Client: My target is a nuclear pore complex subunit from Cytophagales, possibly just one domain: MYTAKGTESSPEIHLDFQKGLFRISGKSIPENPWEVYQPILDHLAEYQKAPISDTILEIELEFFNTSSSKMLLDIINELEKIHAANKSNVLIKWMYNDEDMMEVGEDFKYLLSVPFELINVS

My starting nanobody is: QVQLQESGGGLVMTGGSLRLSCAVSGRTDEVFKVAWFRQAPGKEREFVSGMFWFGTNSYSADSVKDRFTISRDKTKNTVYLQMNSLKPEDTAVYYCAAKALFGRYSGSGRYSYDYWGQGTQVTVSS

Computed backbone of the complex, before any changes:
């Protein structure tokens, strides 16, 4: 299991590799997005070798900046590779409570081939 | 805040190839996704191909997905549309479009673009 506490500028992160349940939530405007997100990518590089049969990534961000969107795309693309190789049934859950986050979720969904679900949590 | 300038249009024979360019300038650090659209005479503007600004993920309309490829050059902030095996039905004005991460337009992703170029004419002759 990998965890990171959220701050005013960085998300809370929970990676449960035994359950295949990954969660990124809160706010993401970090000064150094690599420091926040690279640990996730490093863990996914190991996870992809022997993933669990069902993998869920939950994203519930109040807001985030463009540099965070780049890192989120890298993470989602690694999961998409696992899905495309039939190594795990991957689902991305985009959880939103306002229209701006809903519209960004739609933008991700239309450009990705991994299963991607928009969930209203307001 | 973001400006788009297309180039590379022209007259080409059926079966030929053409590469369109779109120079993206201004606040390019705010750009999230880019796309090409086209509009033939008497028809509605339609989505052709799109991609994330910072990634390699792309999606193309079924009518062109085996013939057209979107790409970009980060060093020049330029988006390309490589068009191969051109057909007369590809004749249209081609538009480059961009969207910021939290853009001002709502709706589905195909028409959810904030900034548009002036367009470049592509004519495919028999």
């Amino acid at each position: 299991m990998y965890t990171a506490k959220g701050t005013e500028s960085s998300p809370e992160i929970h990676l449960d590799f035994q359950k295949g349940l990954f969660r990124i939530s809160g706010k993401s405007i970090p000064e150094n997005p690599w420091e926040v997100y690279q640990p996730i990518l490093d863990h996914l590089a190991e996870y992809q070798k022997a993933p669990i049969s069902d993998t869920i990534l939950e994203i519930e961000l109040e807001f985030f900046n463009t540099s965070s969107s780049k890192m989120l795309l890298d993470i989602i693309n690694e999961l998409e590779k696992i899905h495309a190789a039939n190594k795990s049934n991957v689902l991305i859950k985009w959880m939103y409570n306002d229209e701006d986050m809903m519209e960004v979720g739609e933008d991700f969904k239309y450009l990705l081939s991994v299963p991607f679900e928009l969930i209203n949590v307001s | 805040q973001v400006q788009l300038q297309e180039s590379g249009g022209g007259l080409v024979m059926t079966g030929g190839s053409l590469r369109l360019s779109c120079a993206v300038s201004g606040r390019t650090d705010e750009v999230f996704k880019v796309a090409w659209f086209r509009q033939a005479p008497g028809k509605e503007r339609e989505f052709v191909s799109g991609m994330f600004w910072f990634g390699t993920n792309s999606y193309s309309a079924d009518s062109v997905k085996d013939r057209f490829t979107i790409s970009r050059d980060k060093t020049k902030n330029t988006v390309y549309l490589q068009m191969n095996s051109l057909k007369p039905e590809d004749t249209a004005v081609y538009y480059c479009a961009a969207k910021a991460l939290f853009g001002r337009y709502s709706g589905s992703g195909r028409y959810s673009y904030d900034y548009w170029g002036q367009g470049t004419q592509v004519t495919v002759s028999s």

How does it sit?

Consultant: Against a mostly helical surface. These structures and binding changes are computational predictions, not observations, and numbering is sequential along each chain. Binder F32, F52, L101 and F102 cover hydrophobic target residues, including F64, L73, V104 and F108. Binder F54 rests against target T66 and K70, while binder K33 and K99 form salt bridges with target D107.

Client: How does F102S+S106D alter the interaction?

Consultant: Predicted binding stays about the same, so we keep the starting design. In CDR3, serine gives up F102's contacts with target F64, D100, M101 and V104, while position 106 remains unengaged. Binder K99 loses its salt bridge, but binder Y105 settles against target E103 and V104, perhaps compensating.

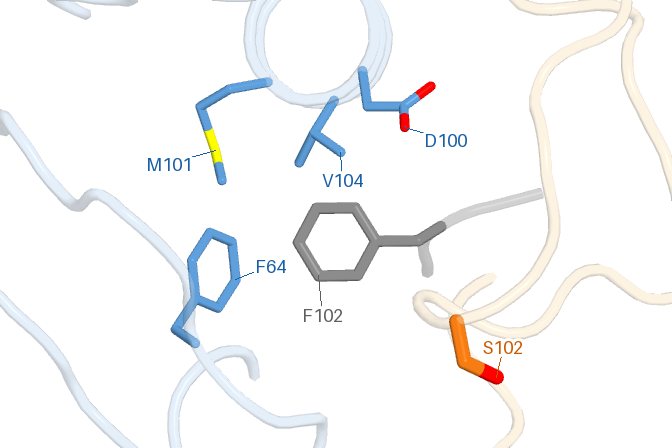
F102S beside target F64, D100, M101 and V104, with old side chains gray, new ones orange and target residues blue. Throughout, dashed lines are the polar contacts of just the one model drawn; only those that persist from model to model count as bonds in the text.

Client: Where does Y105S land relative to the starting design?

Consultant: Above it in the predictions, so this variant becomes the working design. The CDR3 tyrosine has no steady contact, and serine only brushes target E103. Binder K33, R110 and Y113 now engage target Y110, suggesting that shedding the ring lets the loop settle differently.

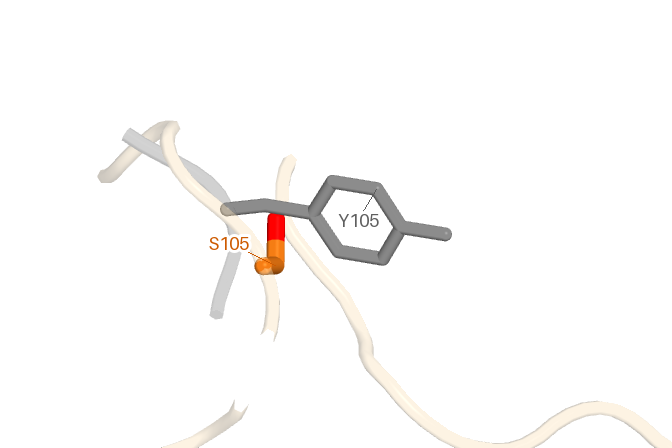
Y105S, with no target residue close enough to draw.

Client: D29L+G55S+G109L and the working design bind about equally: true or false?

Consultant: False; predicted binding is far worse, with no reliable pose. Beforehand, binder D29 grazes target T66, binder G55 target L73, and binder G109 target D107 and Y110. Replacing the glycines may crowd the interface, but no replacement is isolated.

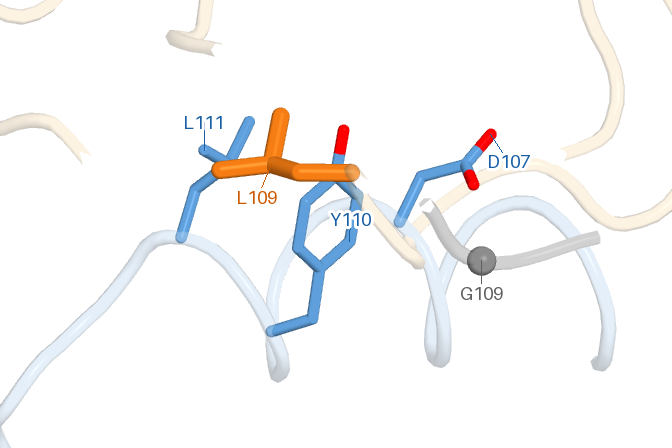
G109L laid onto the earlier pose, with target D107, Y110 and L111.

Client: Would D29T+G55K favor binding?

Consultant: No, it is predicted to disfavor binding strongly, and the placement is uncertain. A long lysine may not fit where CDR2's glycine approaches target L73, though the CDR1 replacement could also be responsible.

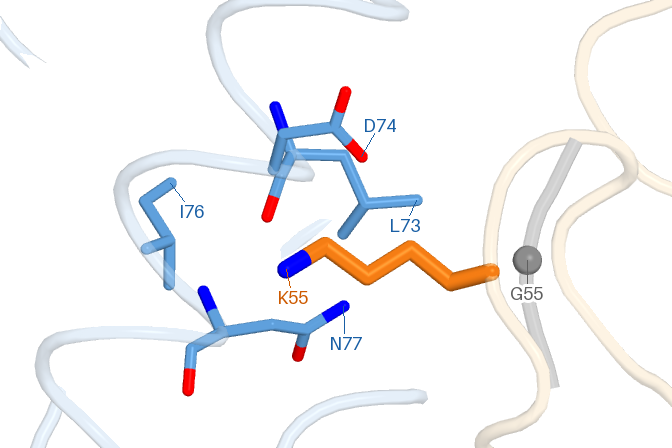
G55K laid onto the earlier pose, with target L73, D74, I76 and N77.

Client: What's K33A+A100V+S106G likely to do?

Consultant: Likely enhance binding, and it becomes the working design. In CDR1, alanine surrenders K33's salt bridge to target D107 and just reaches target L111, while binder K99 keeps its bridge and lies closer against D107. Binder V100 makes no steady contact, and binder G106 skims target E103. One lysine seems sufficient, but the contacts don't explain the gain.

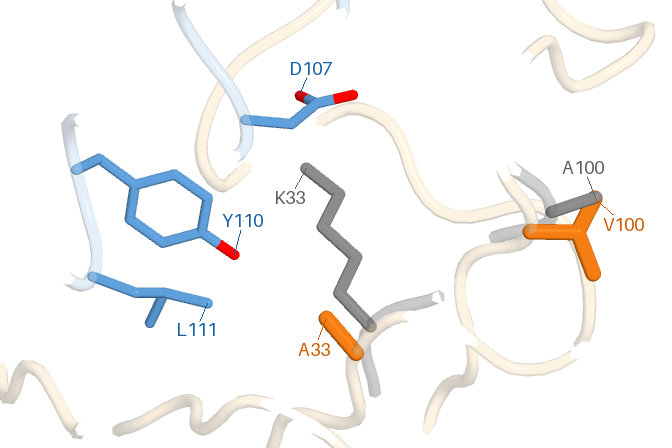
K33A and A100V, with target D107, Y110 and L111.

Client: How does F54T alter the interaction?

Consultant: It weakens the modelled interaction. The CDR2 phenylalanine spans target T66 and K70, whereas threonine retains only K70. The broad ring probably covers this helix better.

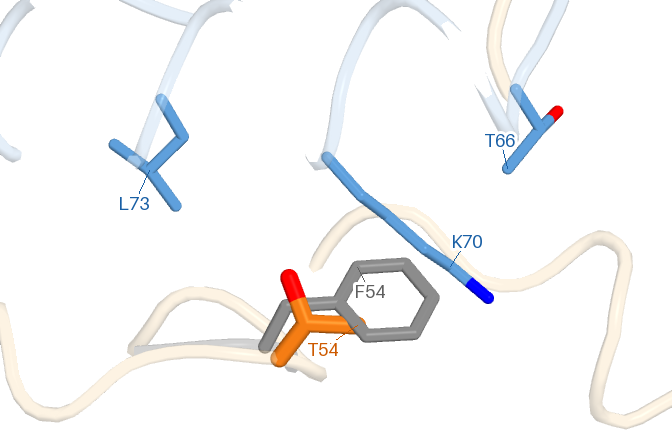
F54T, with target T66, K70 and L73.

Client: Where does N57S+S108D+R110K land?

Consultant: Far below the working design in predicted binding. Binder N57 loses its hydrogen bond to target N77, and the lysine barely keeps the arginine's contact with target Y110. Binder S108 lies against target E103 and hydrogen-bonds to E106; aspartate does neither, plausibly repelled by those acids. Binder G109's backbone bond to target D107 also disappears. Any of the replacements could contribute.

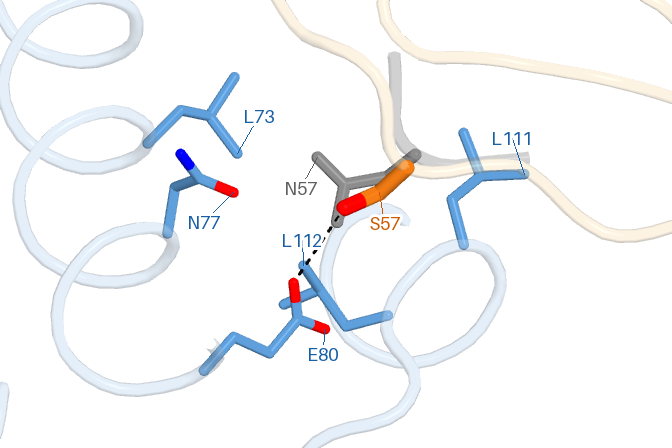
N57S, with target L73, N77, E80, L111 and L112.

Client: Does S108T bind about as well as the working design?

Consultant: No, it is expected to bind far worse. Threonine keeps the hydroxyl, yet loses serine's contacts with target E103 and E106. The hydrogen bonds from binder G109 to target D107 and binder Y113 to target Y110 go too. An extra methyl group seems enough to unsettle this stretch of CDR3.

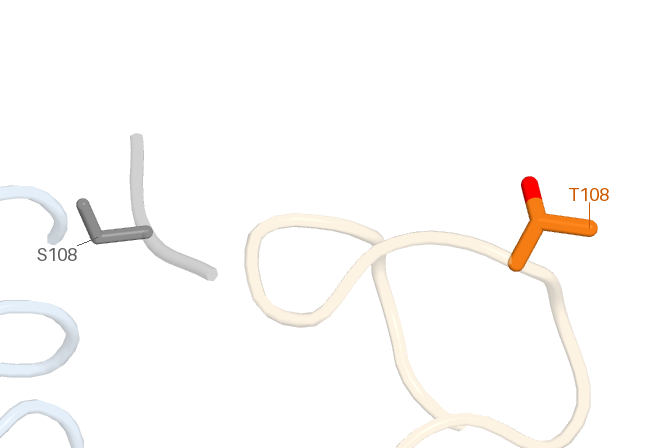
S108T, with the old binder laid onto the new pose and no target residue close enough to draw.

Client: True or false: G55I+G107H+G109M would favor binding.

Consultant: False; predicted binding drops sharply, with no dependable pose. These binder glycines sit by target L73, E103 and D107, respectively. Side chains could clash or restrict the loops' backbones, though the effects can't be separated.

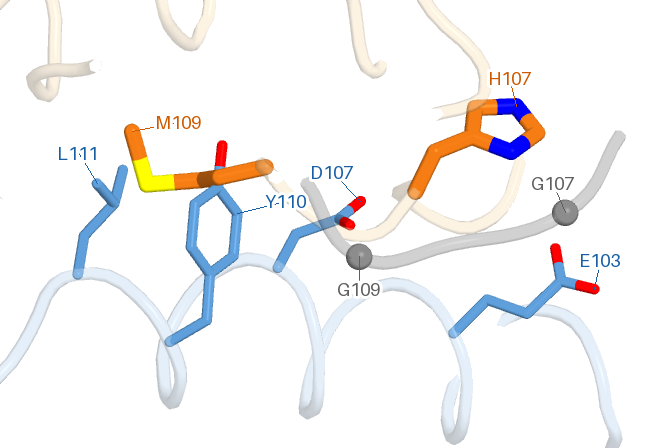
G109M and G107H laid onto the earlier pose, with target E103, D107, Y110 and L111.

Client: What's F52L likely to do?

Consultant: Likely diminish binding greatly. This CDR2 ring nestles among target L73, F108, L111 and L112, but leucine reaches only L73 and L111. Hydrogen bonds from binder S108, G109 and Y113 also vanish, suggesting that filling this hydrophobic patch helps seat CDR3 too.

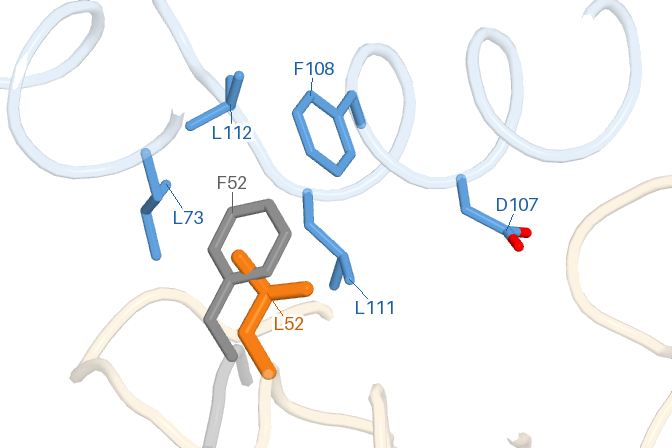
F52L, with target L73, D107, F108, L111 and L112.

Client: How does G107F+S108D+G109I alter the interaction?

Consultant: The computed interaction is much weaker, and no convincing pose emerges. These small CDR3 residues run along target E103, E106 and D107, where added bulk and negative charge both seem poorly suited.

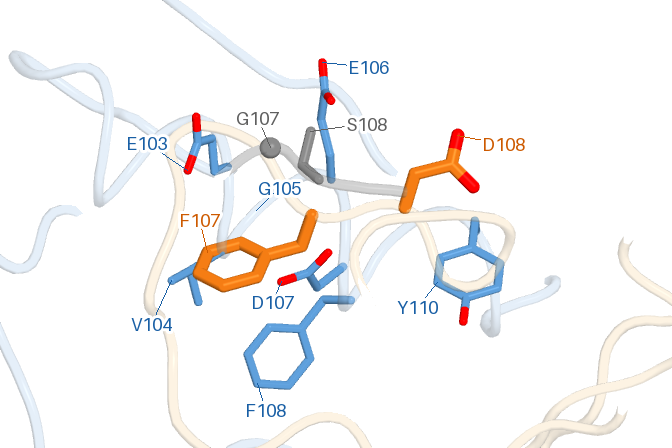
G107F and S108D laid onto the earlier pose, with target E103 through F108, and Y110.

Client: Where does V31L+Y113F land?

Consultant: Above the working design in predicted binding, so it takes over. In CDR1, leucine grazes target T66 just as valine does. In CDR3, phenylalanine forfeits the tyrosine's hydrogen bond to target Y110, while binder L101 regains contact with target N65. That hydrogen bond appears dispensable, but the source of the gain is unclear.

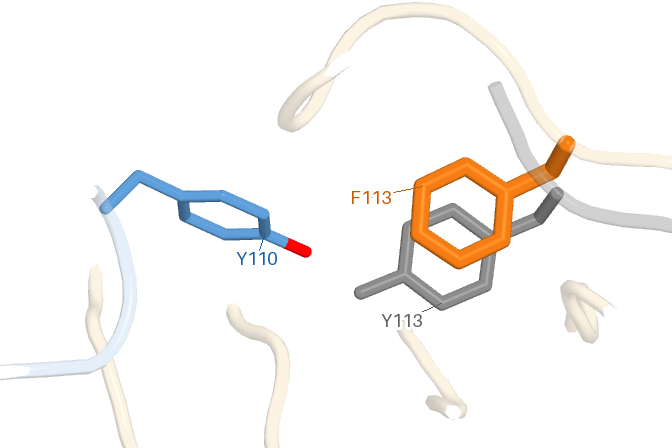
Y113F, with target Y110.

Client: G107N and the working design bind about equally: true or false?

Consultant: False; the variant is predicted to bind worse. Both residues only skim target E103, so contacts don't explain it. The loop may need glycine's backbone freedom.

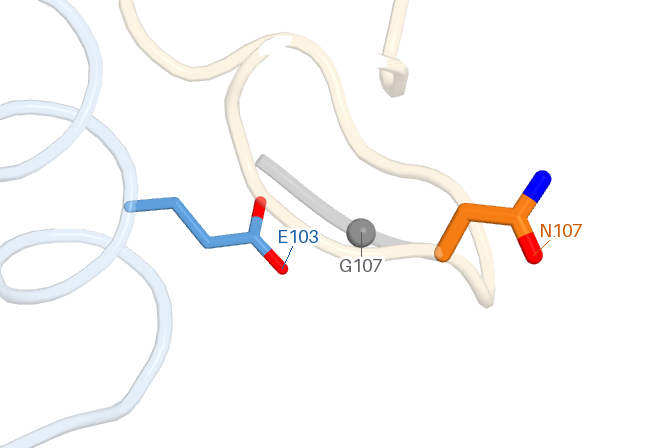
G107N, with target E103.

Client: Would F32V+G55F+G109Y favor binding?

Consultant: No, the prediction is far worse, without a trustworthy pose. Valine shortens the CDR1 side chain lying against target D107 and F108, while rings replace glycines close to the target. Lost packing, crowding or both could be responsible.

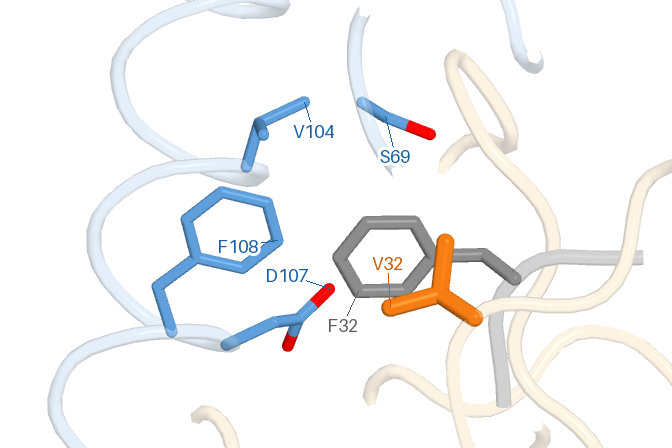
F32V, with target S69, V104, D107 and F108.

Client: What's F32I+K99R+F102H likely to do?

Consultant: Likely diminish binding severely, leaving the pose unresolved. It alters the binder's ring against target F108, its salt bridge to target D107 and its cover over target F64 and M101. Arginine keeps the charge but changes the geometry, and histidine is more polar than phenylalanine. None can be singled out.

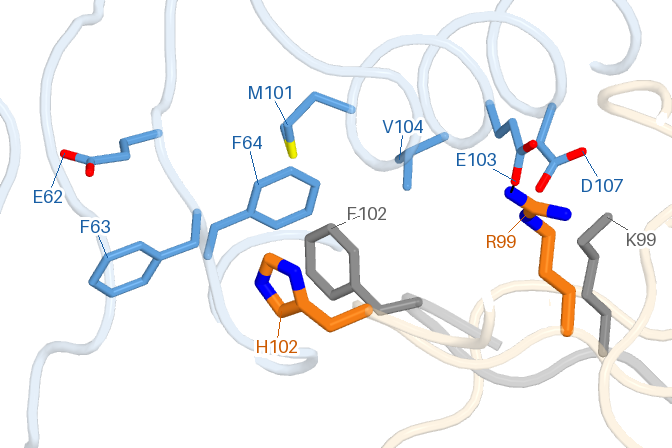
F102H and K99R, with target E62, F63, F64, M101, E103, V104 and D107.

Client: How does G109N alter the interaction?

Consultant: It greatly weakens the predicted interaction. The glycine's backbone hydrogen bond to target D107 is lost, asparagine merely brushes target E106, and binder S108 no longer rests against E106. A side chain here probably prevents the backbone's close approach, consistent with the earlier variants at this position.

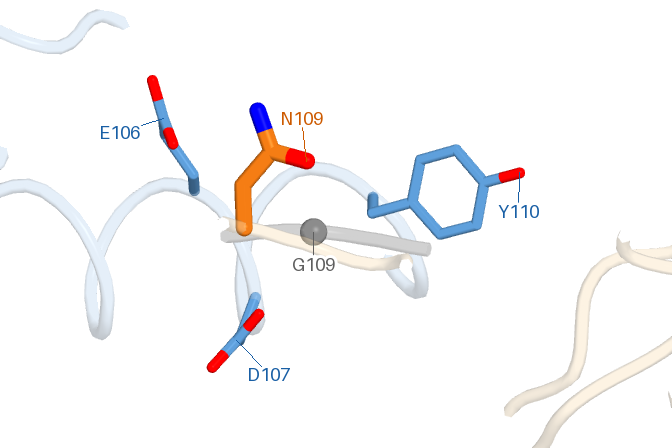
G109N, with target E106, D107 and Y110.

Client: Where does Y59D land?

Consultant: Below the working design, by prediction. The CDR2 tyrosine lies against target Y110 and L111, which aspartate hardly reaches, and binder framework residue F47 also loses target Y110. A short, charged side chain seems a poor cover for this largely nonpolar surface.

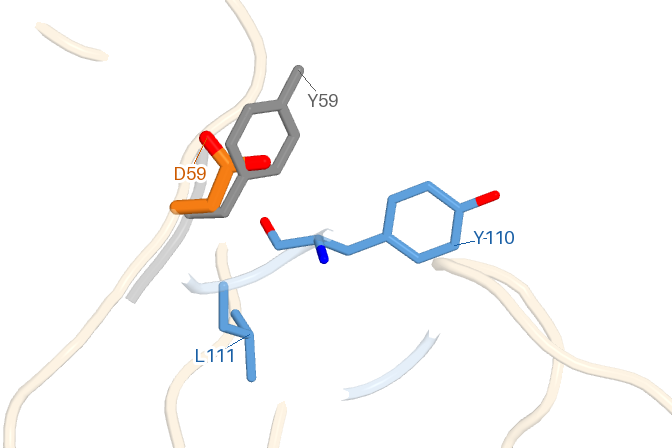
Y59D, with target Y110 and L111.

Client: Does L31I+G109N bind about as well as the working design?

Consultant: No, it is expected to bind far worse. Isoleucine keeps leucine's light touch on target T66, but binder position 109 again loses its bond to target D107, and binder S108 its packing against target E106. G109N alone does similar damage, so it is the likely cause.

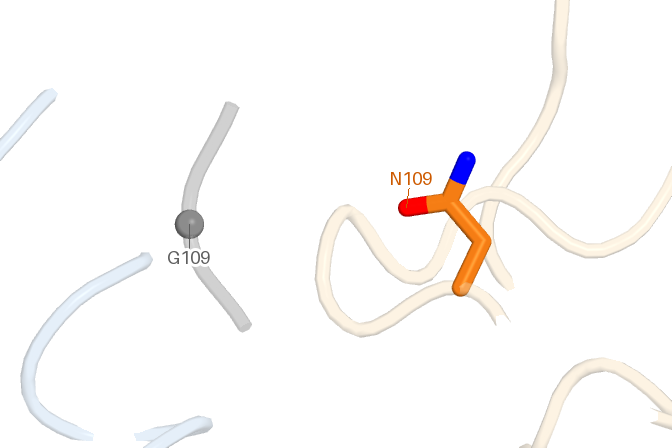
G109N, with the old binder laid onto the new pose and no target residue close enough to draw.

Client: Which design comes out best overall?

Consultant: The one carrying V31L+K33A+A100V+Y105S+S106G+Y113F, with a confidently modelled interface and far better predicted binding than the start: QVQLQESGGGLVMTGGSLRLSCAVSGRTDELFAVAWFRQAPGKEREFVSGMFWFGTNSYSADSVKDRFTISRDKTKNTVYLQMNSLKPEDTAVYYCAAKVLFGRSGGSGRYSFDYWGQGTQVTVSS

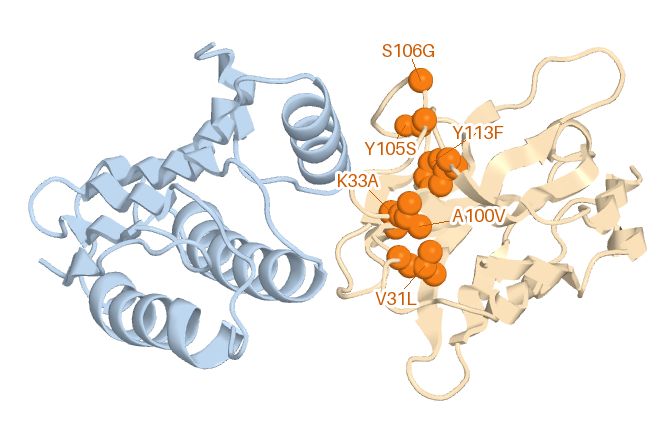
The final complex, with the target pale blue, the binder pale orange and side chains differing from the start as orange spheres.

Client: What does this target want from a binder?

Consultant: The predictions favor aromatic side chains at binder F52, among target L73, F108, L111 and L112; at binder F54, along the helix bearing target K70; and at binder Y59, over target Y110 and L111. They also favor a small, flexible binder G107, S108 and G109 against the target's acidic E103, E106 and D107, and serine over tyrosine at binder position 105.

Binder F32 and L101 add hydrophobic contact, K99 a salt bridge and N57 a hydrogen bond, though none is tested alone. Binder F102 covers target F64 and M101 but appears replaceable in one combination.

Avoid shrinking the rings at binder positions 52, 54 and 59, or enlarging binder residues 107 to 109. Be wary of replacing binder G55 too, although that evidence comes only from combined replacements.